A tyrosine stands out at this site on a DUF4402 domain-containing protein from Pseudomonas, on a patch of strands beside the valine-rich start of the chain. The binder is a 75-residue minibinder. All structures and binding outcomes here come from computer prediction, with nothing measured.

The target sequence is: MEAVPVGNHFVSIYPIPAGITTIVDPAKNTHGVTLRTGYIAPSNGAVDLYCGQVAPTIPGDRTVPIIFSGNGNSAAGSHSEVVLPYPLFVPAGKGLWLGTSVPASTPRPAGIALTWDFLG

The starting binder is: GEPVDLLNAFLQPDKDDPNVRSFNFVYRDLDGRQRKVFGRVRLDDSDEPVIIKARDDGRDLRFQYDPRSNTVRAV

Here is the predicted structure of the unmutated complex.
Amino acid sequence: MEAVPVGNHFVSIYPIPAGITTIVDPAKNTHGVTLRTGYIAPSNGAVDLYCGQVAPTIPGDRTVPIIFSGNGNSAAGSHSEVVLPYPLFVPAGKGLWLGTSVPASTPRPAGIALTWDFLG
Amino acid sequence: GEPVDLLNAFLQPDKDDPNVRSFNFVYRDLDGRQRKVFGRVRLDDSDEPVIIKARDDGRDLRFQYDPRSNTVRAV
């Protein structure tokens, strides 16, 4: 069976706070990042992972590209965990941010787990 | 039996014991359903691969973690 590489840097967040959370600071991404593994357990809305030169200002900021996303409706029992289907490259000088409008106080809050490696 | 299809792997050092890894694996079972299994595994000072045994949905699962390459596979 094919082996899955796991990154040496990691984060696991549960509950995800509403707003924007920094995962990779662009200033620390001097040679690029490989996002190795990840999953999103959504709640009653979208959980988005943004990649860009500057952070999104609020969840849903259309000026910053979204590279990985999960969405759900926990009230309907639709807790479809979304798995990163393949590693993603984050070019040098770009960061990663997590964004959601779903409050952490919701009964079944959203969660995420990510692993990555810095190149070079 | 045939190994399950490993879709995603997450490991981190346990906060209380640096020789322990807390894991969370997403797999596709033999019925095609996406499932998640989590647990803990103890590593020693060797870099040799270890077998991670887990149980989910009444079924025994086995994974191999290789610390040298930081990789996981279903076995």

The binder's first strand lies across target strands carrying F10, T37 and that tyrosine, Y39. Its second and third strands reach target Y39, E81 and V83, and its sixth pairs with the target's N-terminal segment. Each variant is compared with the parent sequence, the best design so far. Residues belong to the binder unless marked as the target's.

What happens with N8W, A9Y and V72I? The variant is far less likely to bind, by the model, and has no reliable placement. In the parent, N8, A9 and V72 hydrogen-bond to target G38, T37 and V4, respectively. Larger side chains may crowd these close approaches.

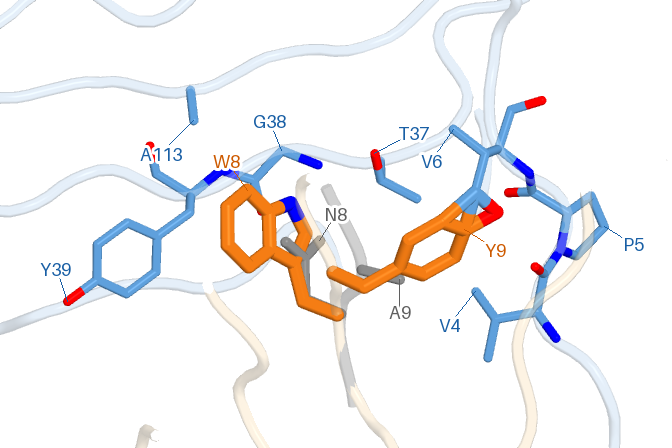
N8W and A9Y near target T37, G38 and Y39, with old side chains gray, new ones orange and target residues blue. These views use one predicted model apiece and draw its polar contacts as dashes; some don't hold up in repeat predictions, and the text doesn't count them.

How do F10I, Q12V and T71L fare? They are predicted to be very harmful, leaving the binding geometry uncertain. F10 had covered target residues 10–12 and 113–115, Q12 lay against target F10, and T71 against target residues 3–5. Any of these aliphatic replacements could be responsible.

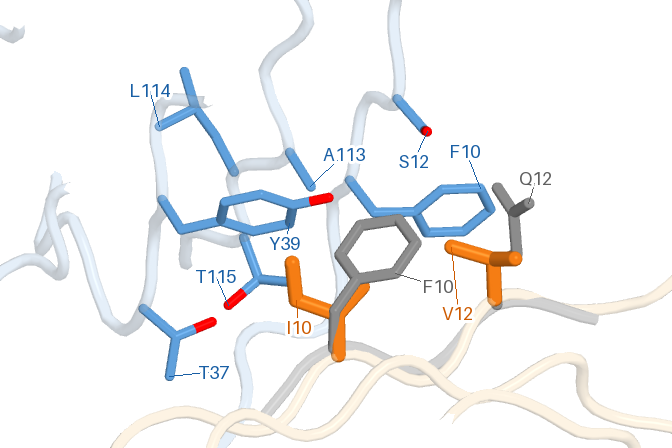
F10I and Q12V overlaid on the parent's pose, near target F10, S12 and T115.

What about F10H, K36R and D45P? Together they are predicted to be beneficial, and the variant becomes the parent sequence. H10 touches only target A113 and T115, R36 keeps the salt bridge to target E81, and P45 makes no lasting contact. A smaller, polar ring may suit a patch containing serine and threonine, but the contacts do not clearly explain the gain.

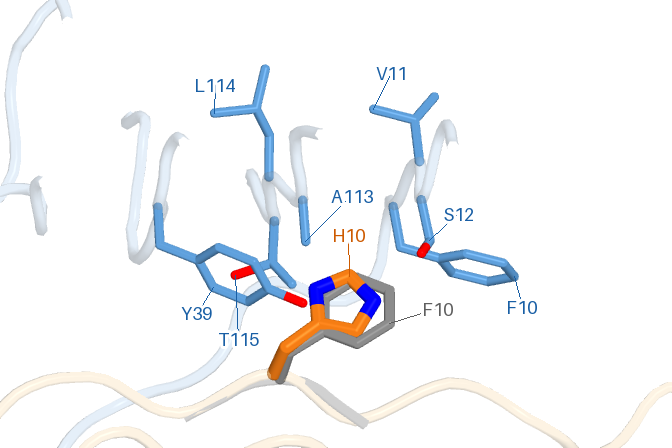
F10H beside target F10, S12, A113 and T115.

What do Q12E and D47G do? The prediction is strongly deleterious. E12 rests on target F10 as glutamine did, and loop position 47 has no stable contact either way, so the contacts offer no explanation.

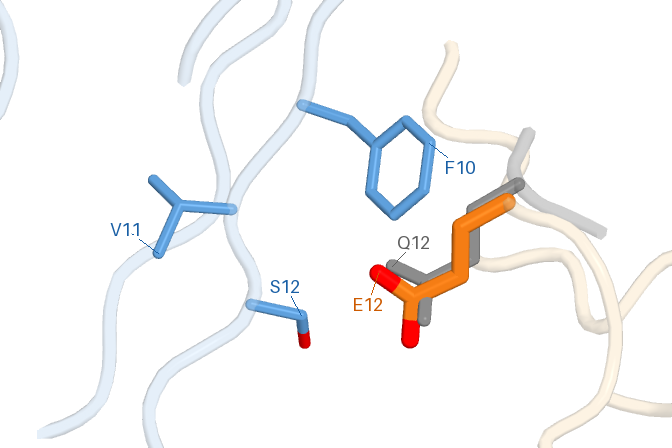
Q12E beside target F10, V11 and S12.

How does the binder respond to L7R, Q34M and R36Y? By the model, it is much less likely to bind, with no trustworthy pose. L7 only grazed target L84, but Q34 hydrogen-bonded to the backbone of target E81 and R36 paired with its charge. Methionine cannot donate that bond, and tyrosine cannot form a salt bridge.

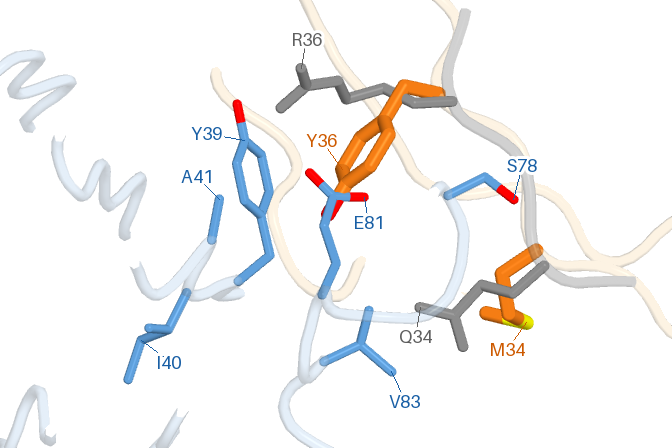
R36Y and Q34M overlaid on the parent's pose, near target Y39, E81 and V83.

What follows from G1H with Q12E? The pair is predicted to be helpful and is carried forward. H1, like the glycine, has no persistent contact. E12 stays against target F10 and now hydrogen-bonds to target S12, whose hydroxyl suits a carboxylate, while L11 regains contact with target V6. Since Q12E also appeared with D47G, that earlier loss may reflect the glycine loosening its loop.

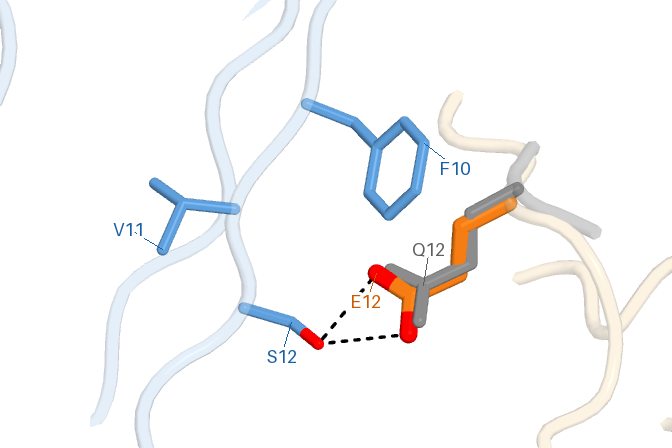
Q12E with target F10, V11 and S12.

What is the effect of N8F and L11H? It is predicted to be highly deleterious. F8 spreads over target residues 37–39 and A113 but gives up asparagine's hydrogen bond to the target G38 backbone. H11 puts a polar ring against target V6, and E12 loses its bond to target S12. The added packing apparently cannot make up for these changes.

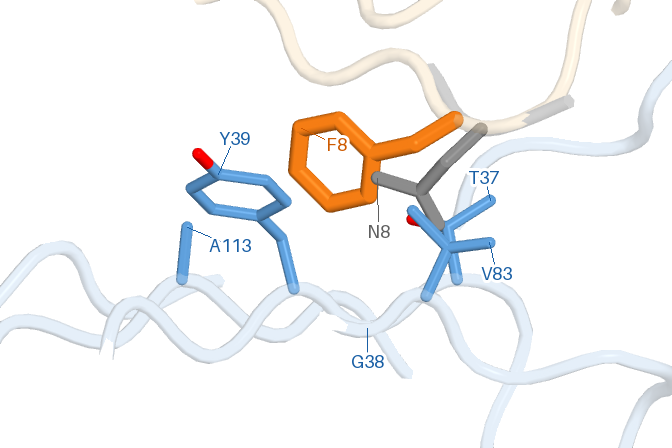
N8F among target T37, G38, Y39 and A113.

What if H10F, E12Q and R36K restore the starting residues? Binding becomes far less likely, by the model. F10 recovers its broad footprint, but Q12 lacks the bond to target S12. K36 keeps the salt bridge without the hydrogen bond to target Y39 that arginine makes in this parent. These polar contacts may matter more than coverage.

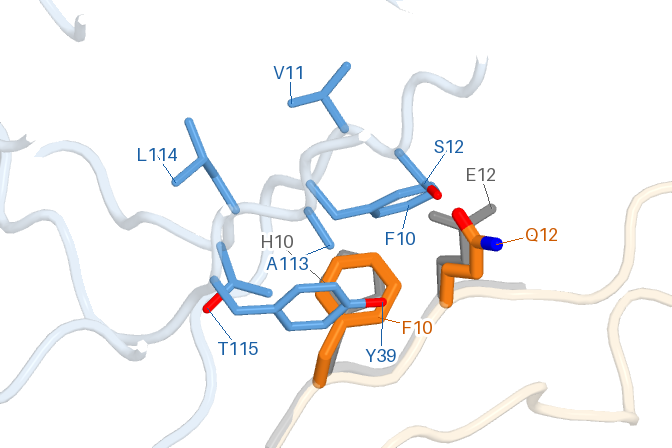
H10F and E12Q near target F10, S12, A113 and T115.

Where do L6Q, H10F and L11F lead? This combination is predicted to be very harmful. Q6 and F11 leave target V4 and V6, the hydrophobic partners of the leucines, and only brush target M1 and F10. The binder's F10 again packs widely without rescuing the variant.

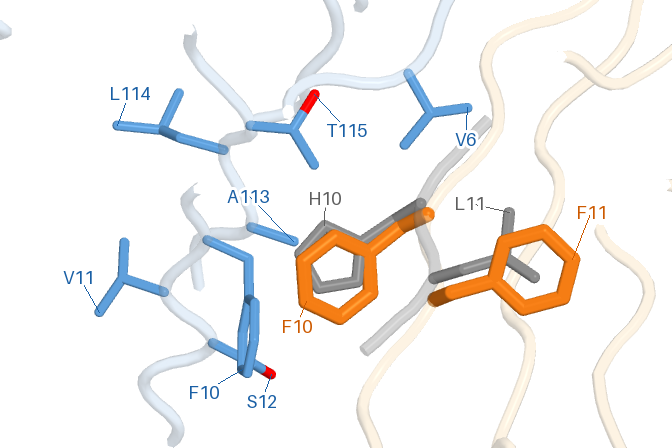
H10F and L11F near target V6, F10 and T115.

How do Q34Y and N70Y perform? The model makes this variant much less likely to bind. Y34 loses the bond to the target E81 backbone. Y70 keeps its main-chain pairing with target V6 but loses asparagine's other hydrogen bonds to target V6, G7 and N8. Compact amides probably fit these polar groups better than bulky rings.

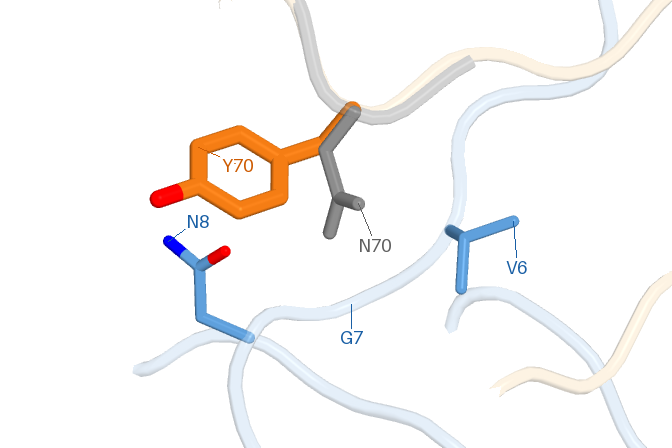
N70Y beside target V6, G7 and N8.

What comes of H10A and P13G? A large deleterious effect is predicted. A10 touches target Y39 and A113 but no longer T115, while G13 keeps little of proline's contact with target F10. Removing both rings plausibly costs packing and, with glycine, rigidity.

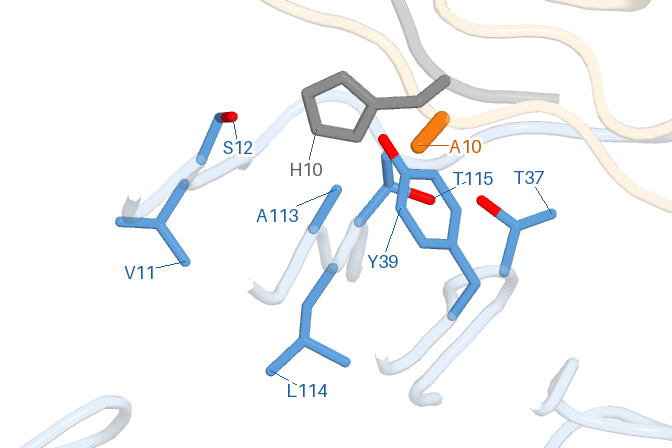
H10A near target Y39, A113 and T115.

And R36Q with R73A? These mutations are predicted to be severely harmful, and the model finds no dependable pose. R36 had engaged target Y39 and E81, and R73 lay against target A3. Uncharged glutamine cannot keep the salt bridge, a plausible cause that the pair does not isolate.

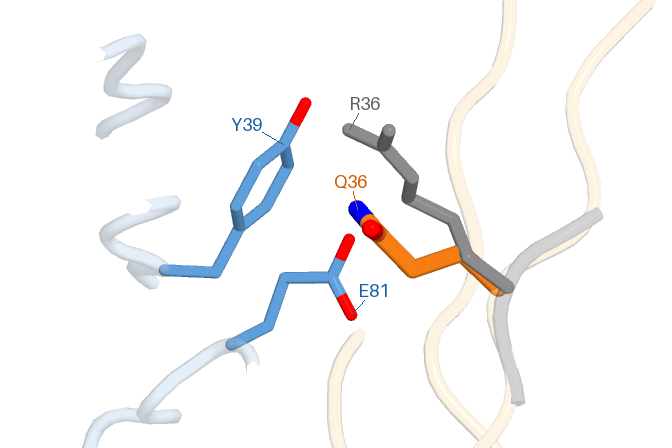
R36Q overlaid on the parent's pose, near target Y39 and E81.

What do P3R, N24L and D31E bring? The variant is more likely to bind, by the model, and takes over as the parent sequence. L24 packs against target Y39 without asparagine's hydrogen bond, V26 joins it there, and H10 reaches target L114. R3 only skims target M1, and E31 has no steady partner. Hydrophobic cover for the tyrosine ring is a reasonable explanation, though all three mutations came together.

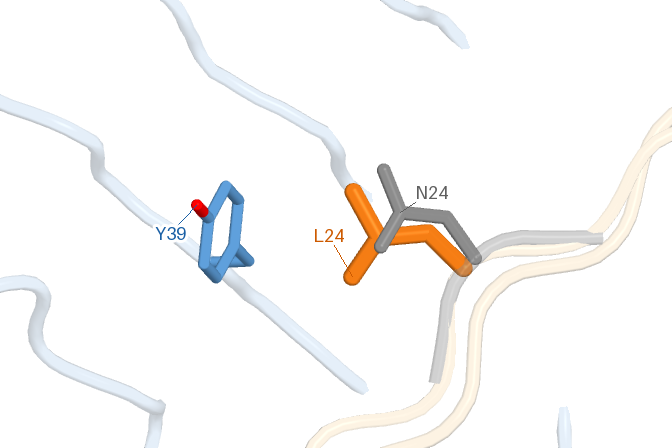
N24L against target Y39.

How does the model judge E12H, R36Y and R73W? It predicts them to be strongly deleterious. H12 loses the bond to target S12, Y36 forfeits the salt bridge to target E81, and W73 drops a bond to the target M1 backbone. Each ring replaces a charged residue that had a polar partner.

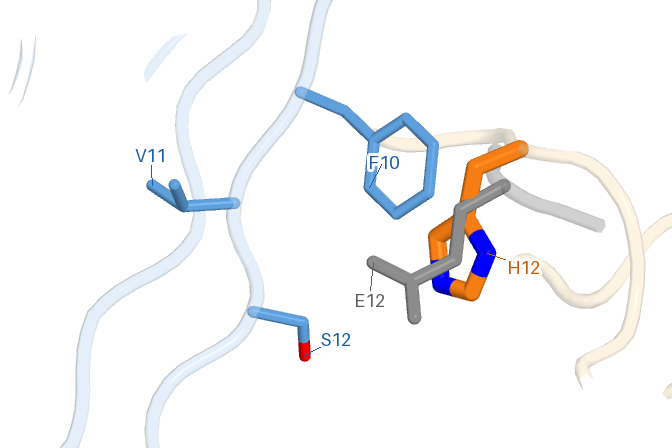
E12H beside target F10, V11 and S12.

What happens under D5V, A9H and N70L? The binder is far less likely to bind, by the model, and its placement becomes unreliable. D5 had touched target M1, and A9 sat against target V4 while bonding to target T37. Histidine may be too large there, and leucine cannot reproduce the side-chain hydrogen bonds of N70.

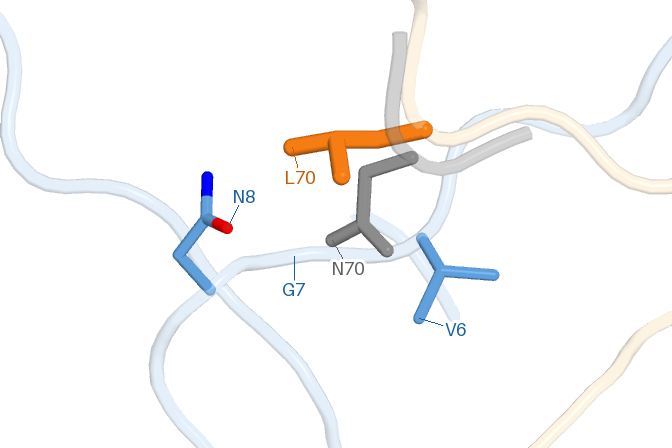
N70L overlaid on the parent's pose, near target V6, G7 and N8.

What about R3P, D5E and E31D? They are predicted to be neutral, so the parent stays. Positions 3 and 5 let go of target M1, and position 31 still has no regular partner. Undoing two of the last accepted mutations costs little, which points to N24L as the source of that gain.

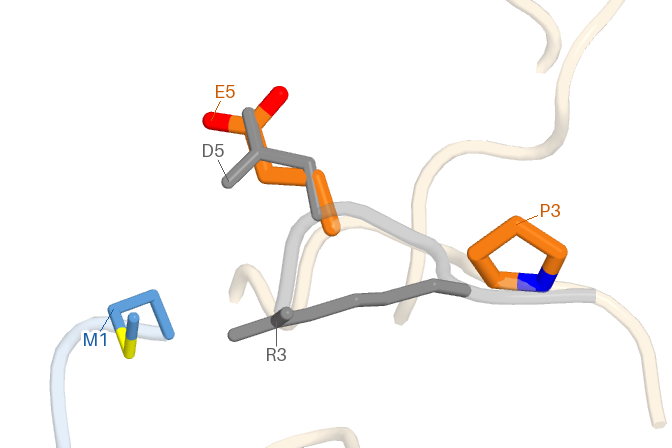
D5E and R3P near target M1.

How do D5Y and R73V turn out? The pair is predicted to be harmless, with no gain, and is not kept. Y5 touches target M1 as aspartate did. V73 loses the bond to that residue's backbone but packs against target M1 and A3, suggesting that this edge accepts varied chemistry.

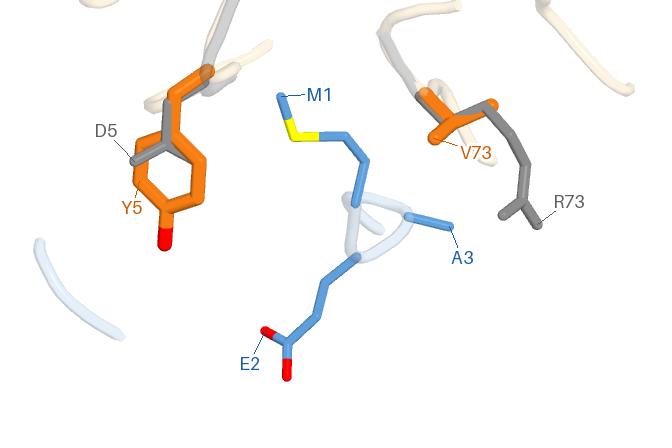
R73V and D5Y beside target M1, E2 and A3.

What changes with R3M and L24I? Binding is about as likely as before, by the model, and the parent is retained. M3 packs more fully on target M1, and I24 meets target Y39 as leucine did. Either branched hydrophobic residue seems to suit the ring.

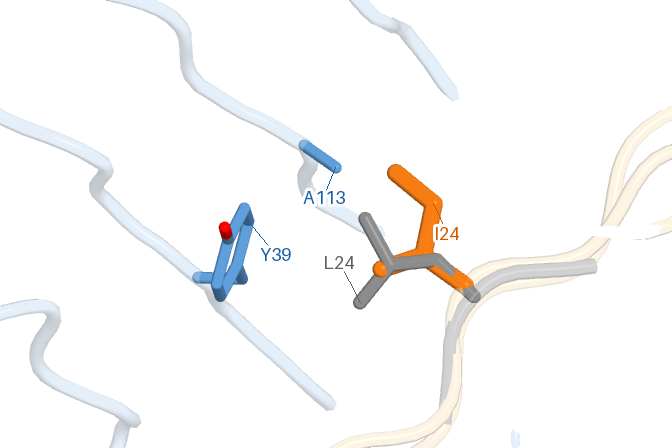
L24I near target Y39 and A113.

What results from N8Q and E12Y? They are predicted to be very harmful. The longer Q8 bonds to the backbone of target L84 instead of G38, and Y12 touches target S12 without hydrogen-bonding to it. Q34 also loses its bond to target E81. Reach may matter at position 8, since the amide itself is preserved.

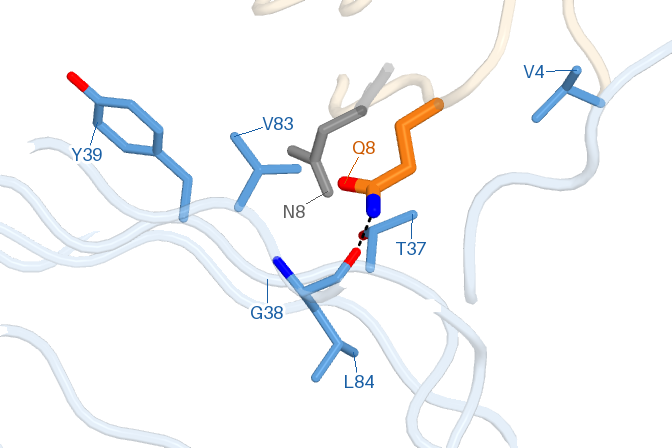
N8Q among target T37, G38 and L84.

The best design overall carries G1H, P3R, F10H, Q12E, N24L, D31E, K36R and D45P. By the model, it is far more likely to bind than the starting binder, with a confidently predicted interface.

Its sequence is: HERVDLLNAHLEPDKDDPNVRSFLFVYRDLEGRQRRVFGRVRLDPSDEPVIIKARDDGRDLRFQYDPRSNTVRAV

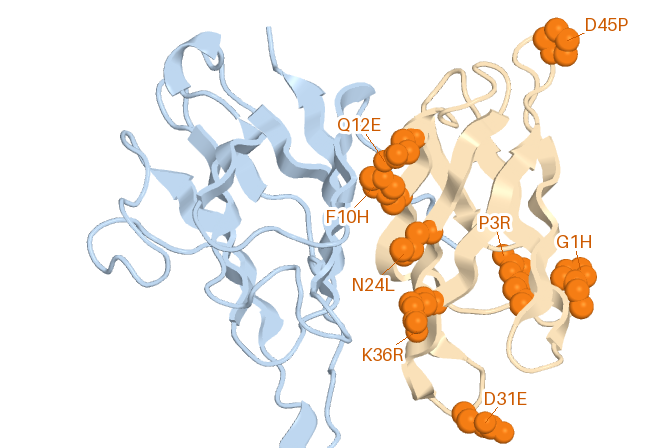
The final complex, with the target pale blue, the binder pale orange and the side chains that differ from the start as orange spheres.

The predictions favor a binder with precise polar contacts surrounded by modest hydrophobic packing, although no mutation was tried alone. On the first strand, they favor asparagine at 8 for the target G38 backbone, a small residue at 9, histidine at 10 against target residues 113–115, and glutamate at 12 for target S12. Leucines at 6 and 11 meet target V4 and V6, and P13 meets target F10.

Target Y39 is best served by leucine or isoleucine at 24, and target E81 by glutamine at 34 and arginine at 36. On the sixth strand, N70 and V72 hold the pairing with the target's N-terminal segment. Positions 3, 5, 31 and 73 appear more tolerant. The predictions argue against replacing the polar residues at 8, 12, 34, 36 and 70 with bulky aromatics, removing the positive charge at 36, or trading hydrogen bonds for broader packing.